# Editing a nanobody against inositol-phosphate phosphatase

Target, an Actinomycetes inositol-phosphate phosphatase or one domain of it: MSVFDVIGCSADELLNVGVAMAARGANVIRDLHGETGTISFKSSPTDAVTAADAASDTAIRGVLAARRVGDGLISEDGPPAASSTALRWVVDPLDGTTNYVHGLPHIAVSVACEALVDGAWQAIVGVVSDVLRDEVFSAVLGCGARLGEAAISVNEPVTLSRAVVATGFGYRPAVRQRQADALRRVAPIVADVRATGSSALDLCWTAAGRIDAYWEDELSPWDWAAGRLIVREAGGWTSVLGDGILAAGPHLHAELDTLLTG

Starting nanobody: EVQLVESGGGQVETGGSLRLSCQASGSGITIDFAAWFRQRPGKEREFVATIVVAPDSTTYGSSVKGRFTISRDNAKSTVYLQMNSLKPEDTAVYYCYAVTPTSSSWGQGTQVTVSS

Modelled complex:
Amino acid sequence: MSVFDVIGCSADELLNVGVAMAARGANVIRDLHGETGTISFKSSPTDAVTAADAASDTAIRGVLAARRVGDGLISEDGPPAASSTALRWVVDPLDGTTNYVHGLPHIAVSVACEALVDGAWQAIVGVVSDVLRDEVFSAVLGCGARLGEAAISVNEPVTLSRAVVATGFGYRPAVRQRQADALRRVAPIVADVRATGSSALDLCWTAAGRIDAYWEDELSPWDWAAGRLIVREAGGWTSVLGDGILAAGPHLHAELDTLLTG
Amino acid sequence: EVQLVESGGGQVETGGSLRLSCQASGSGITIDFAAWFRQRPGKEREFVATIVVAPDSTTYGSSVKGRFTISRDNAKSTVYLQMNSLKPEDTAVYYCYAVTPTSSSWGQGTQVTVSS
């Protein structure tokens, strides 16, 4: 019996809602980023990203309100909504805000649907839109992961010495110092390191085999909710690392987990 | 698709005031988010102000804070930008951007010219 049988909802309907939410957010961000030229960063960089965040959040909520009466919402931006349907959406309206401010292309919208099953929230749909590349990563629990219509999978097996791995950094100096210490342990051992500035896209790129692993130890749920499901449905392993995540194919995950935790 | 029409631009002397309007065409259009942007001569388009509806929350670019006020009239499906204490640096084409439940769009712009 699938989770979709238990909750009485169509997987196709929920995926279509998630795709619509991510698409509306992505379209608004593109409108504000590309069609008007570069918004000036020098006079008001915080105001520009605030406008894009708010517009994306508003557009995403509009789809949810039109398509799903009673579903809950947890979003980085704006107020949460309680669930009366045992379904909730976990949303990052604009992942990669530093990249947005600097005109770098690694920016995304992340949308996950979770179902309350046996007292615990379980991700059942994940959608991540790479806004500027116009790539949509998705997964439905038990149905695999996709980039557009193409099935994707993690790289497996991958040894540490051959791995291209990604990580990211928080904002506080003490957090960044701890993260730099972790990077000092990893960098001499792996083939190469990336820091792209988008957690959602690093997870999706891991799922697609573009990179071999991603870790970051201080994140919020909206940073990884969709991407975690996408990695797992692509045959990858994920585990908790501090308040964040470690994601890779099974062989590399085991080796990185030992290195990062031990 | 919702069409947005800006109006209220024109020529004004330094220290003067103008009120821009951005009206959504169509019956019963709800504007959930709106923003004003401007493009000064030879510059890239830049942020001016936002309003997020329900509950209303406004933000302003640092160069206009305290002088400009964004507001709305739901009954008329219209967003306003009240511009006071205008300076020559405010000379620009002003664009409205709005998000409705089903669409998002830009207006075509209205020219504001502030003379010395």
């Amino acid at each position: 019996m699938s989770v979709f049988d238990v909750i009485g909802c169509s997987a196709d309907e929920l995926l279509n809602v998630g795709v619509a939410m991510a698409a509306r957010g992505a379209n608004v961000i593109r409108d504000l980023h590309g069609e008007t030229g570069t918004i000036s960063f020098k006079s008001s960089p915080t105001d520009a990203v605030t406008a894009a965040d708010a517009a994306s959040d508003t557009a995403i909520r509009g789809v949810l309100a039109a398509r799903r009466v009673g579903d809950g919402l947890i979003s980085e931006d704006g107020p949460p909504a309680a669930s009366s349907t045992a379904l909730r959406w976990v949303v990052d309206p604009l992942d990669g805000t530093t990249n947005y401010v600097h005109g770098l292309p690694h920016i995304a919208v992340s949308v996950a649907c979770e179902a309350l099953v046996d007292g615990a929230w379980q991700a059942i749909v994940g959608v991540v839109s790479d806004v500027l590349r116009d790539e949509v990563f998705s997964a439905v629990l038990g149905c695999g992961a996709r980039l557009g219509e193409a099935a994707i999978s993690v790289n497996e097996p991958v040894t540490l010495s051959r791995a291209v791995v990604a990580t990211g950094f928080g904002y506080r100096p003490a957090v960044r110092q701890r993260q730099a210490d972790a990077l000092r342990r990893v960098a001499p051992i792996v083939a190469d390191v990336r820091a792209t500035g988008s957690s959602a896209l690093d997870l999706c790129w891991t799922a697609a085999g573009r990179i071999d692993a991603y870790w970051e130890d201080e994140l919020s749920p909206w940073d990884w909710a969709a991407g975690r499901l996408i990695v797992r449905e692509a045959g990858g392993w994920t585990s908790v690392l501090g308040d964040g995540i470690l994601a890779a194919g099974p062989h590399l995950h085991a080796e990185l987990d030992t290195l990062l935790t031990g | 698709e919702v069409q947005l029409v800006e109006s209220g631009g024109g020529q004004v002397e330094t220290g003067g005031s103008l009120r821009l309007s951005c009206q959504a065409s169509g019956s019963g259009i709800t504007i959930d988010f709106a923003a004003w942007f401007r493009q000064r001569p030879g510059k890239e388009r830049e942020f001016v102000a936002t309003i997020v509806v329900a509950p209303d929350s406004t933000t302003y670019g640092s160069s206009v804070k305290g002088r400009f006020t964004i507001s709305r009239d739901n009954a008329k499906s219209t967003v306003y930008l009240q511009m006071n204490s205008l300076k020559p640096e405010d000379t620009a084409v002003y664009y409205c951007y709005a998000v409705t439940p089903t669409s998002s769009s830009w207006g075509q712009g209205t020219q504001v010219t502030v003379s010395s």

All structures and binding outcomes here were computed, not measured. Residues are numbered sequentially along each chain, not by an antibody scheme.

The site was largely helical. On one side, target Ala51, Ala54, Ala55, Thr58 and Ala59 offered small side chains to binder Phe33, Phe47, Thr50 and Val99. On the other, target Leu32 met binder Phe37, Tyr97 and Trp106, while target Arg24 and Asp31 hydrogen-bonded to the binder's CDR3 loop.

## 1. Phe33→Leu and Ser103→Glu

Together, Phe33→Leu and Ser103→Glu made predicted binding worse. In CDR1, leucine reached the same target residues as phenylalanine: Ala54, Ala55 and Thr58. In CDR3, position 103 still only grazed target Arg24. Binder Thr59 and Ser62 gained contacts with target Thr50 and Asp47, respectively, but binder Pro101 lost its backbone hydrogen bond to Arg24. Leucine may have covered the helix less fully than a flat ring, although neither edit was isolated. The starting design remained the parent sequence, the basis for further edits.

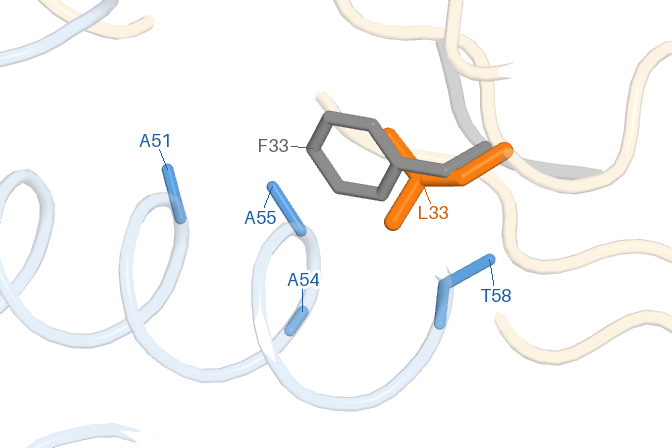
Phe33→Leu, with the old side chain gray, the new one orange, and target Ala51, Ala54, Ala55 and Thr58 blue. In every panel, a dashed line is a polar contact in that particular model; the discussion ignores those that don't recur across predictions.

## 2. Asp32→Leu and Pro55→Glu

The candidate with Asp32→Leu and Pro55→Glu was predicted to engage the target more strongly than the parent sequence did. In CDR1, Asp32 had brushed target Thr58, and leucine brushed Gly62 as well. In CDR2, Pro55 had lacked a steady partner, whereas glutamate rested against target Pro79. Removing a charge beside the helix or adding this loop contact may have outweighed the loss of binder Pro101's hydrogen bond to target Arg24. Both edits were carried forward.

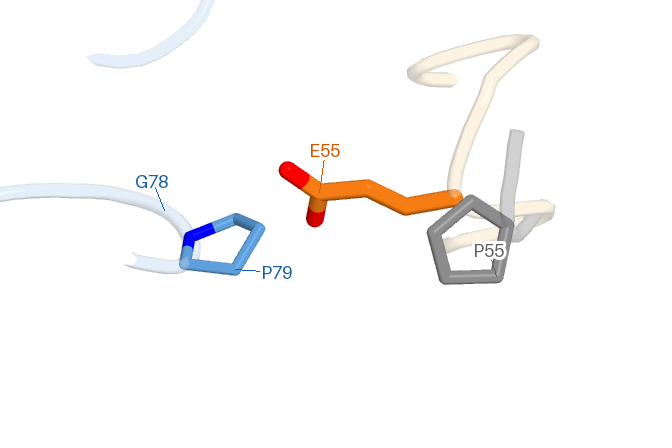
Pro55→Glu beside target Gly78 and Pro79.

## 3. Phe33→Ser

As a result of Phe33→Ser, much of the predicted affinity was lost. The ring had lain across target Ala54, Ala55 and Thr58, and without it the binder could not be placed reliably. Alanines leave a helix face shallow and nonpolar, so a small polar serine probably could neither reach nor bury it. The edit was dropped.

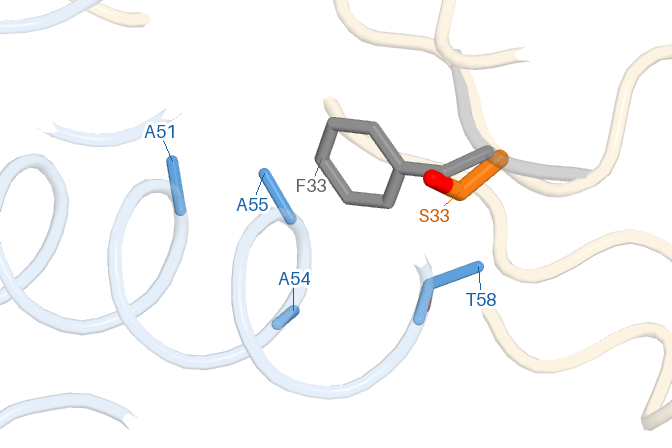
Phe33→Ser, overlaid on the parent pose, with target Ala51, Ala54, Ala55 and Thr58.

## 4. Thr102→Gly

Relative to the parent sequence, Thr102→Gly did not appreciably alter the modelled association. This CDR3 position skimmed target Arg24 with or without a side chain, suggesting that threonine contributed little. The parent sequence was kept.

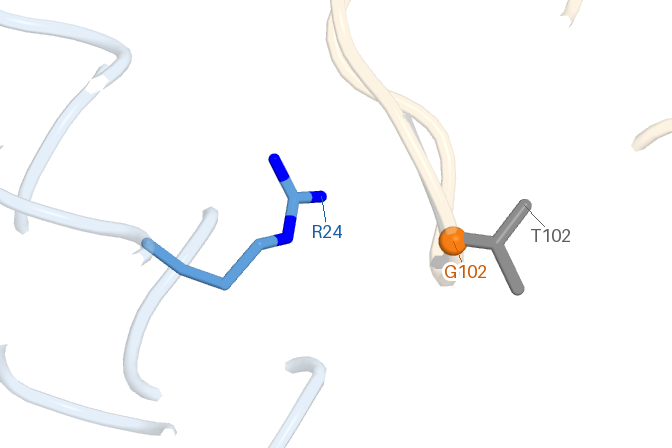
Thr102→Gly near target Arg24.

## 5. Phe33→Tyr and Glu55→Asp

The Phe33→Tyr and Glu55→Asp candidate showed far poorer predicted binding and was set aside. No dependable pose emerged. Tyrosine would bring a hydroxyl to the snug contact with target Ala54, Ala55 and Thr58, while the shorter aspartate might fall short of target Pro79. This pair alone could not separate those effects.

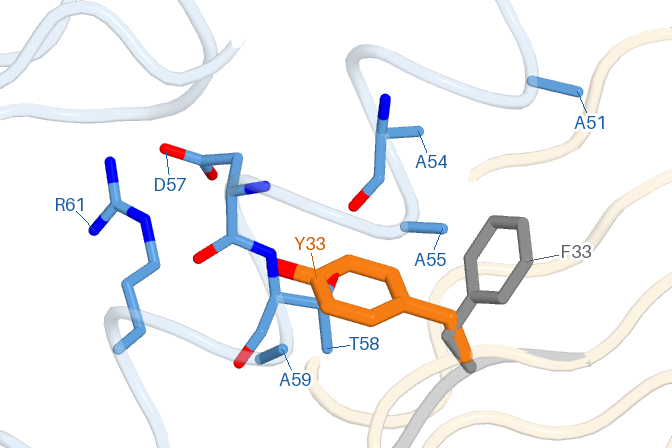
Phe33→Tyr, overlaid on the parent pose, among target residues including Ala54, Ala55 and Thr58.

## 6. Tyr97→Val and Ser103→Trp

With Tyr97→Val and Ser103→Trp, the nanobody was expected to bind far more weakly than the parent sequence. In CDR3, Tyr97 had lain against target Val28, Asp31 and Leu32 and hydrogen-bonded to Asp31. Valine offers neither that reach nor a hydroxyl, and tryptophan may also have crowded target Arg24. The candidate's placement was too uncertain to tell, and neither edit was retained.

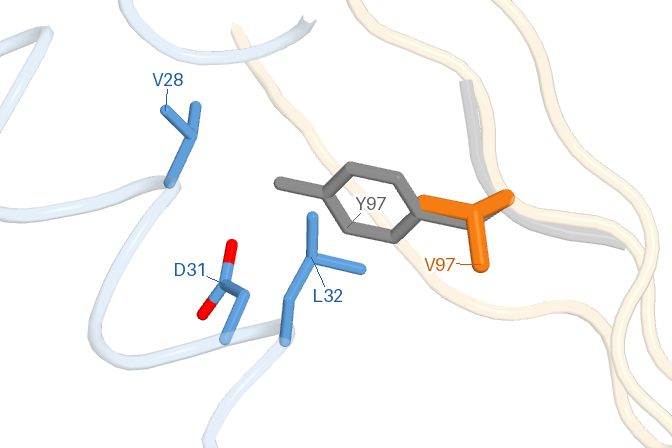
Tyr97→Val, overlaid on the parent pose, with target Val28, Asp31 and Leu32.

## 7. Thr50→Asn and Ser103→Asn

Thr50→Asn and Ser103→Asn made essentially no difference to predicted binding. In CDR2, binder Thr50 had sat against target Ala51, whereas asparagine only brushed Ala51 and Ala54. Position 103 stayed at the fringe of target Arg24, and binder Ser104 switched its hydrogen bond from target Asp31 to Arg24. Modest polar replacements seemed tolerable here, but the parent sequence stood.

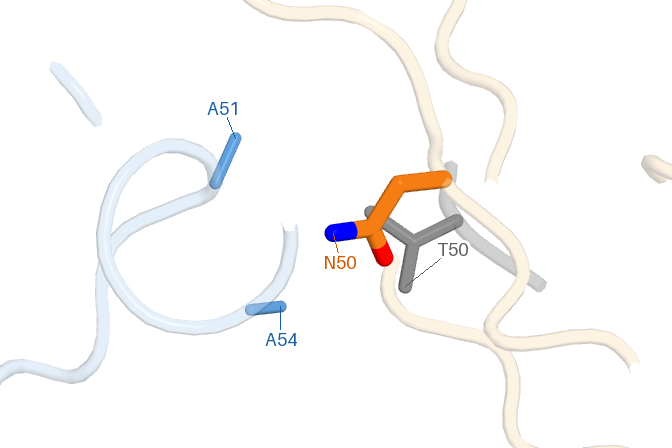
Thr50→Asn beside target Ala51 and Ala54.

## 8. Thr100→Ile

The Thr100→Ile candidate was computed to engage the target about as strongly as the parent sequence did. This CDR3 residue bonded to target Arg24 through its backbone, which probably explains why isoleucine served equally well. Binder Trp106 lost its hydrogen bond to the backbone of target Asp31 without evident cost. The edit was not adopted.

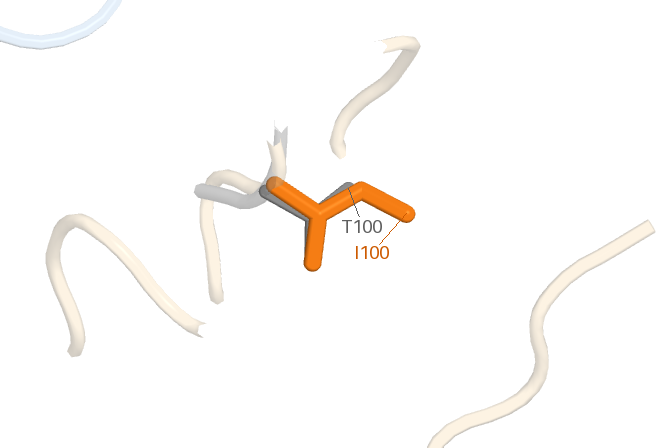
Thr100→Ile, with no target residue near enough to draw.

## 9. Thr50→Arg and Glu55→Thr

As a result of Thr50→Arg and Glu55→Thr, predicted affinity fell sharply. The old residues had met target Ala51 and Pro79, respectively, but the candidate found no convincing pose. A long, charged arginine plausibly did not fit where threonine and asparagine had, though the edit at 55 may have contributed. Both were discarded.

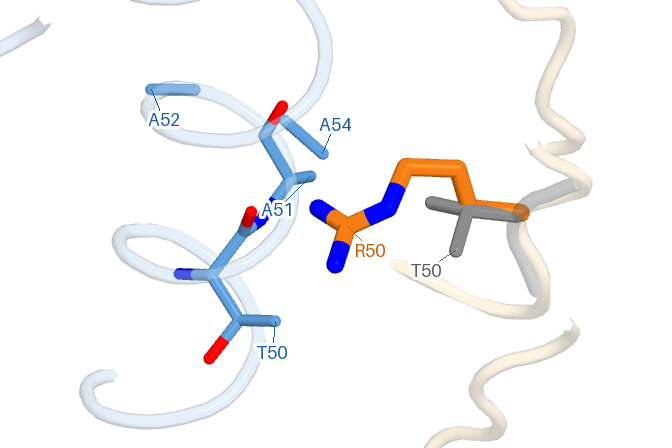
Binder Thr50→Arg, overlaid on the parent pose, with target Thr50, Ala51, Ala52 and Ala54.

## 10. Leu32→Phe

Relative to the parent sequence, binder Leu32→Phe weakened the modelled association. Leucine had lightly touched target Thr58 and Gly62. Phenylalanine settled against Gly62 alone, and binder Pro101 recovered its hydrogen bond to target Arg24. These contacts did not readily explain the decline. Leucine stayed.

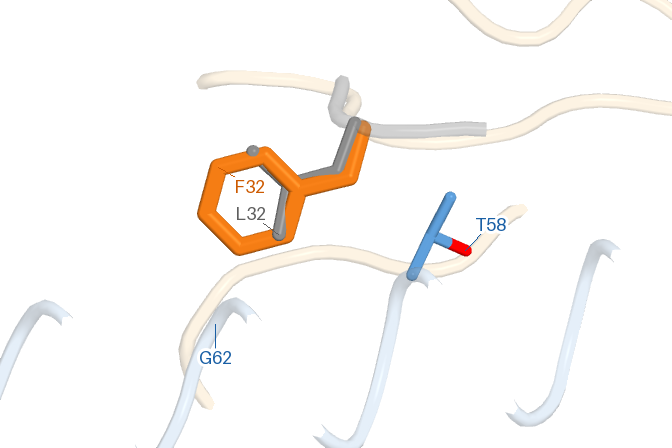
Binder Leu32→Phe beside target Thr58 and Gly62.

## 11. Phe33→Tyr and Thr59→Asp

The Phe33→Tyr and Thr59→Asp candidate showed much poorer computed binding. Tyrosine kept the ring's contacts and added a hydrogen bond to the backbone of target Ala51. However, binder Thr50 lost its packing against Ala51, and binder Trp106 lost its bond to target Asp31. In CDR2, Asp59 gave up threonine's faint contact with target Thr50.

Both candidates containing Tyr33 had thus fared badly, hinting that its hydroxyl cost more to accommodate than a hydrogen bond repaid, although it was never tested alone. The parent sequence was unchanged.

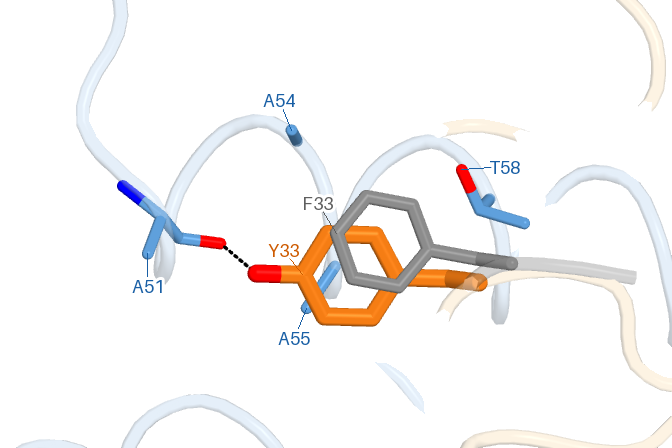
Phe33→Tyr with target Ala51, Ala54, Ala55 and Thr58.

## 12. Phe33→Asp and Pro101→Arg

With Phe33→Asp and Pro101→Arg, the nanobody was predicted to bind far more weakly than the parent sequence. Its position on the target was unresolved. Aspartate would put a charge, which is costly to bury, where the ring had covered target Ala54, Ala55 and Thr58. In CDR3, arginine might have repelled target Arg24, which proline had grazed. Neither edit was kept.

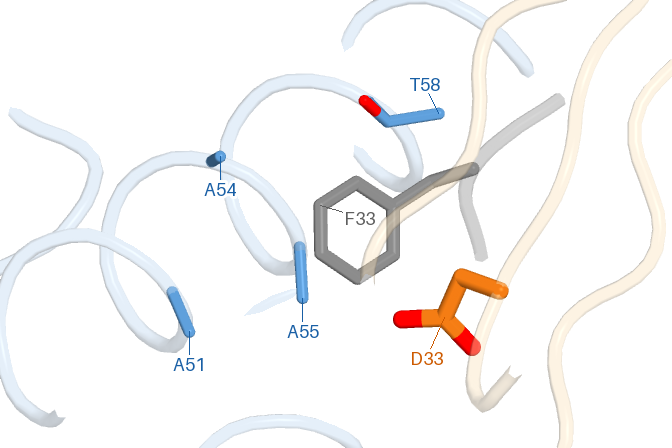
Phe33→Asp with target Ala51, Ala54, Ala55 and Thr58.

## 13. Ser57→Lys

Ser57→Lys made predicted binding better. Neither residue at this CDR2 position touched the target steadily, so the effect was presumably indirect. Binder Leu32 settled onto target Thr58, binder Trp106 met target Ile39, and binder Arg45 gained a backbone hydrogen bond with target Ser40, as seen in the starting design. Meanwhile, binder Glu55 left target Pro79, and Trp106 lost its bond to target Asp31. Why lysine produced these shifts was unclear. The edit joined the parent sequence.

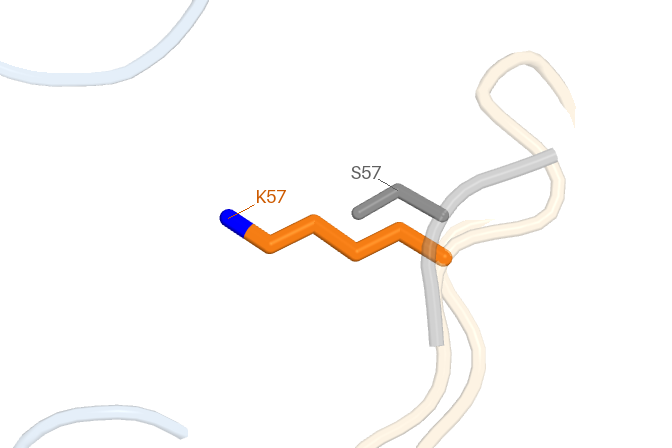
Ser57→Lys, with no target residue near enough to draw.

## 14. Thr50→Phe and Val99→Trp

The candidate with Thr50→Phe and Val99→Trp was predicted to engage the target far less strongly than the parent sequence did. Binder Thr50 had fitted against target Ala51, and Val99 in CDR3 against target Ala59. No trustworthy pose was found with the replacements. Either large ring may have held the binder away from the helix, and both edits were rejected.

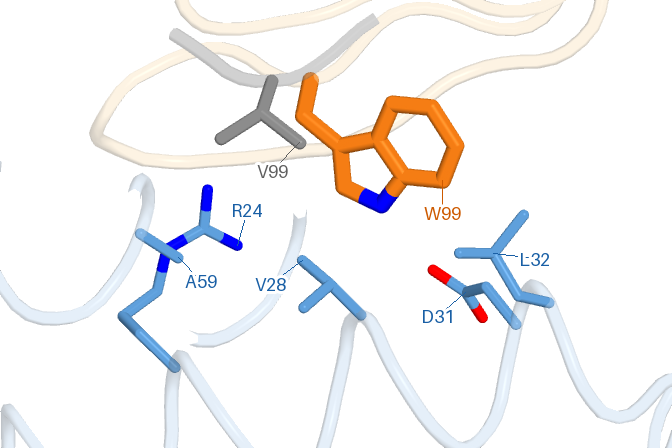
Val99→Trp with target Arg24, Val28, Asp31, Leu32 and Ala59.

## The final design and the target's preferences

The best design carried Asp32→Leu, Pro55→Glu and Ser57→Lys. It had a confidently modelled interface and was predicted to bind better than the starting nanobody.

Final sequence: EVQLVESGGGQVETGGSLRLSCQASGSGITILFAAWFRQRPGKEREFVATIVVAEDKTTYGSSVKGRFTISRDNAKSTVYLQMNSLKPEDTAVYYCYAVTPTSSSWGQGTQVTVSS

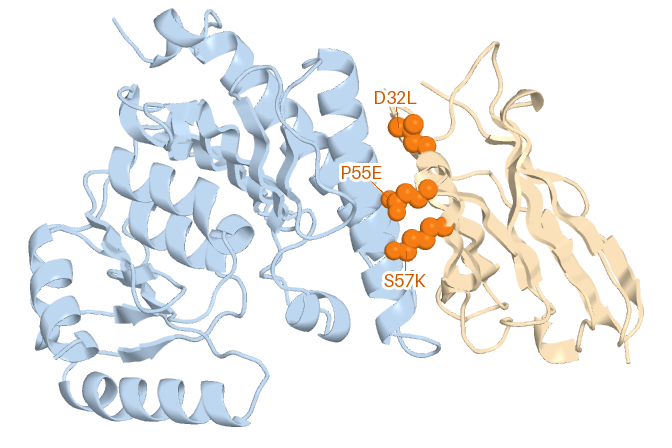
The final complex, with the target pale blue, the binder pale orange, and side chains that differ from the start as orange spheres.

The predictions favored a binder that covered the target's alanine-rich helix with Phe33 and Phe47, flanked by compact side chains at 50 and 99. Binder Tyr97 combined aromatic packing with a hydrogen bond to target Asp31, and the CDR3 backbone held target Arg24. In the unedited framework, Phe37 and Trp106 covered target Leu32 and Ile39, while Arg45 paired backbone to backbone with target Thr38 and Ser40. At the binder's periphery, the predictions favored Lys57 and the combination of Leu32 with Glu55.

They argued against shrinking binder Phe33 to serine or enlarging binder Leu32 to phenylalanine. Less certainly, because the edits came in pairs, they also discouraged other replacements for Phe33, the loss of Tyr97, and bulky side chains at 50 or 99.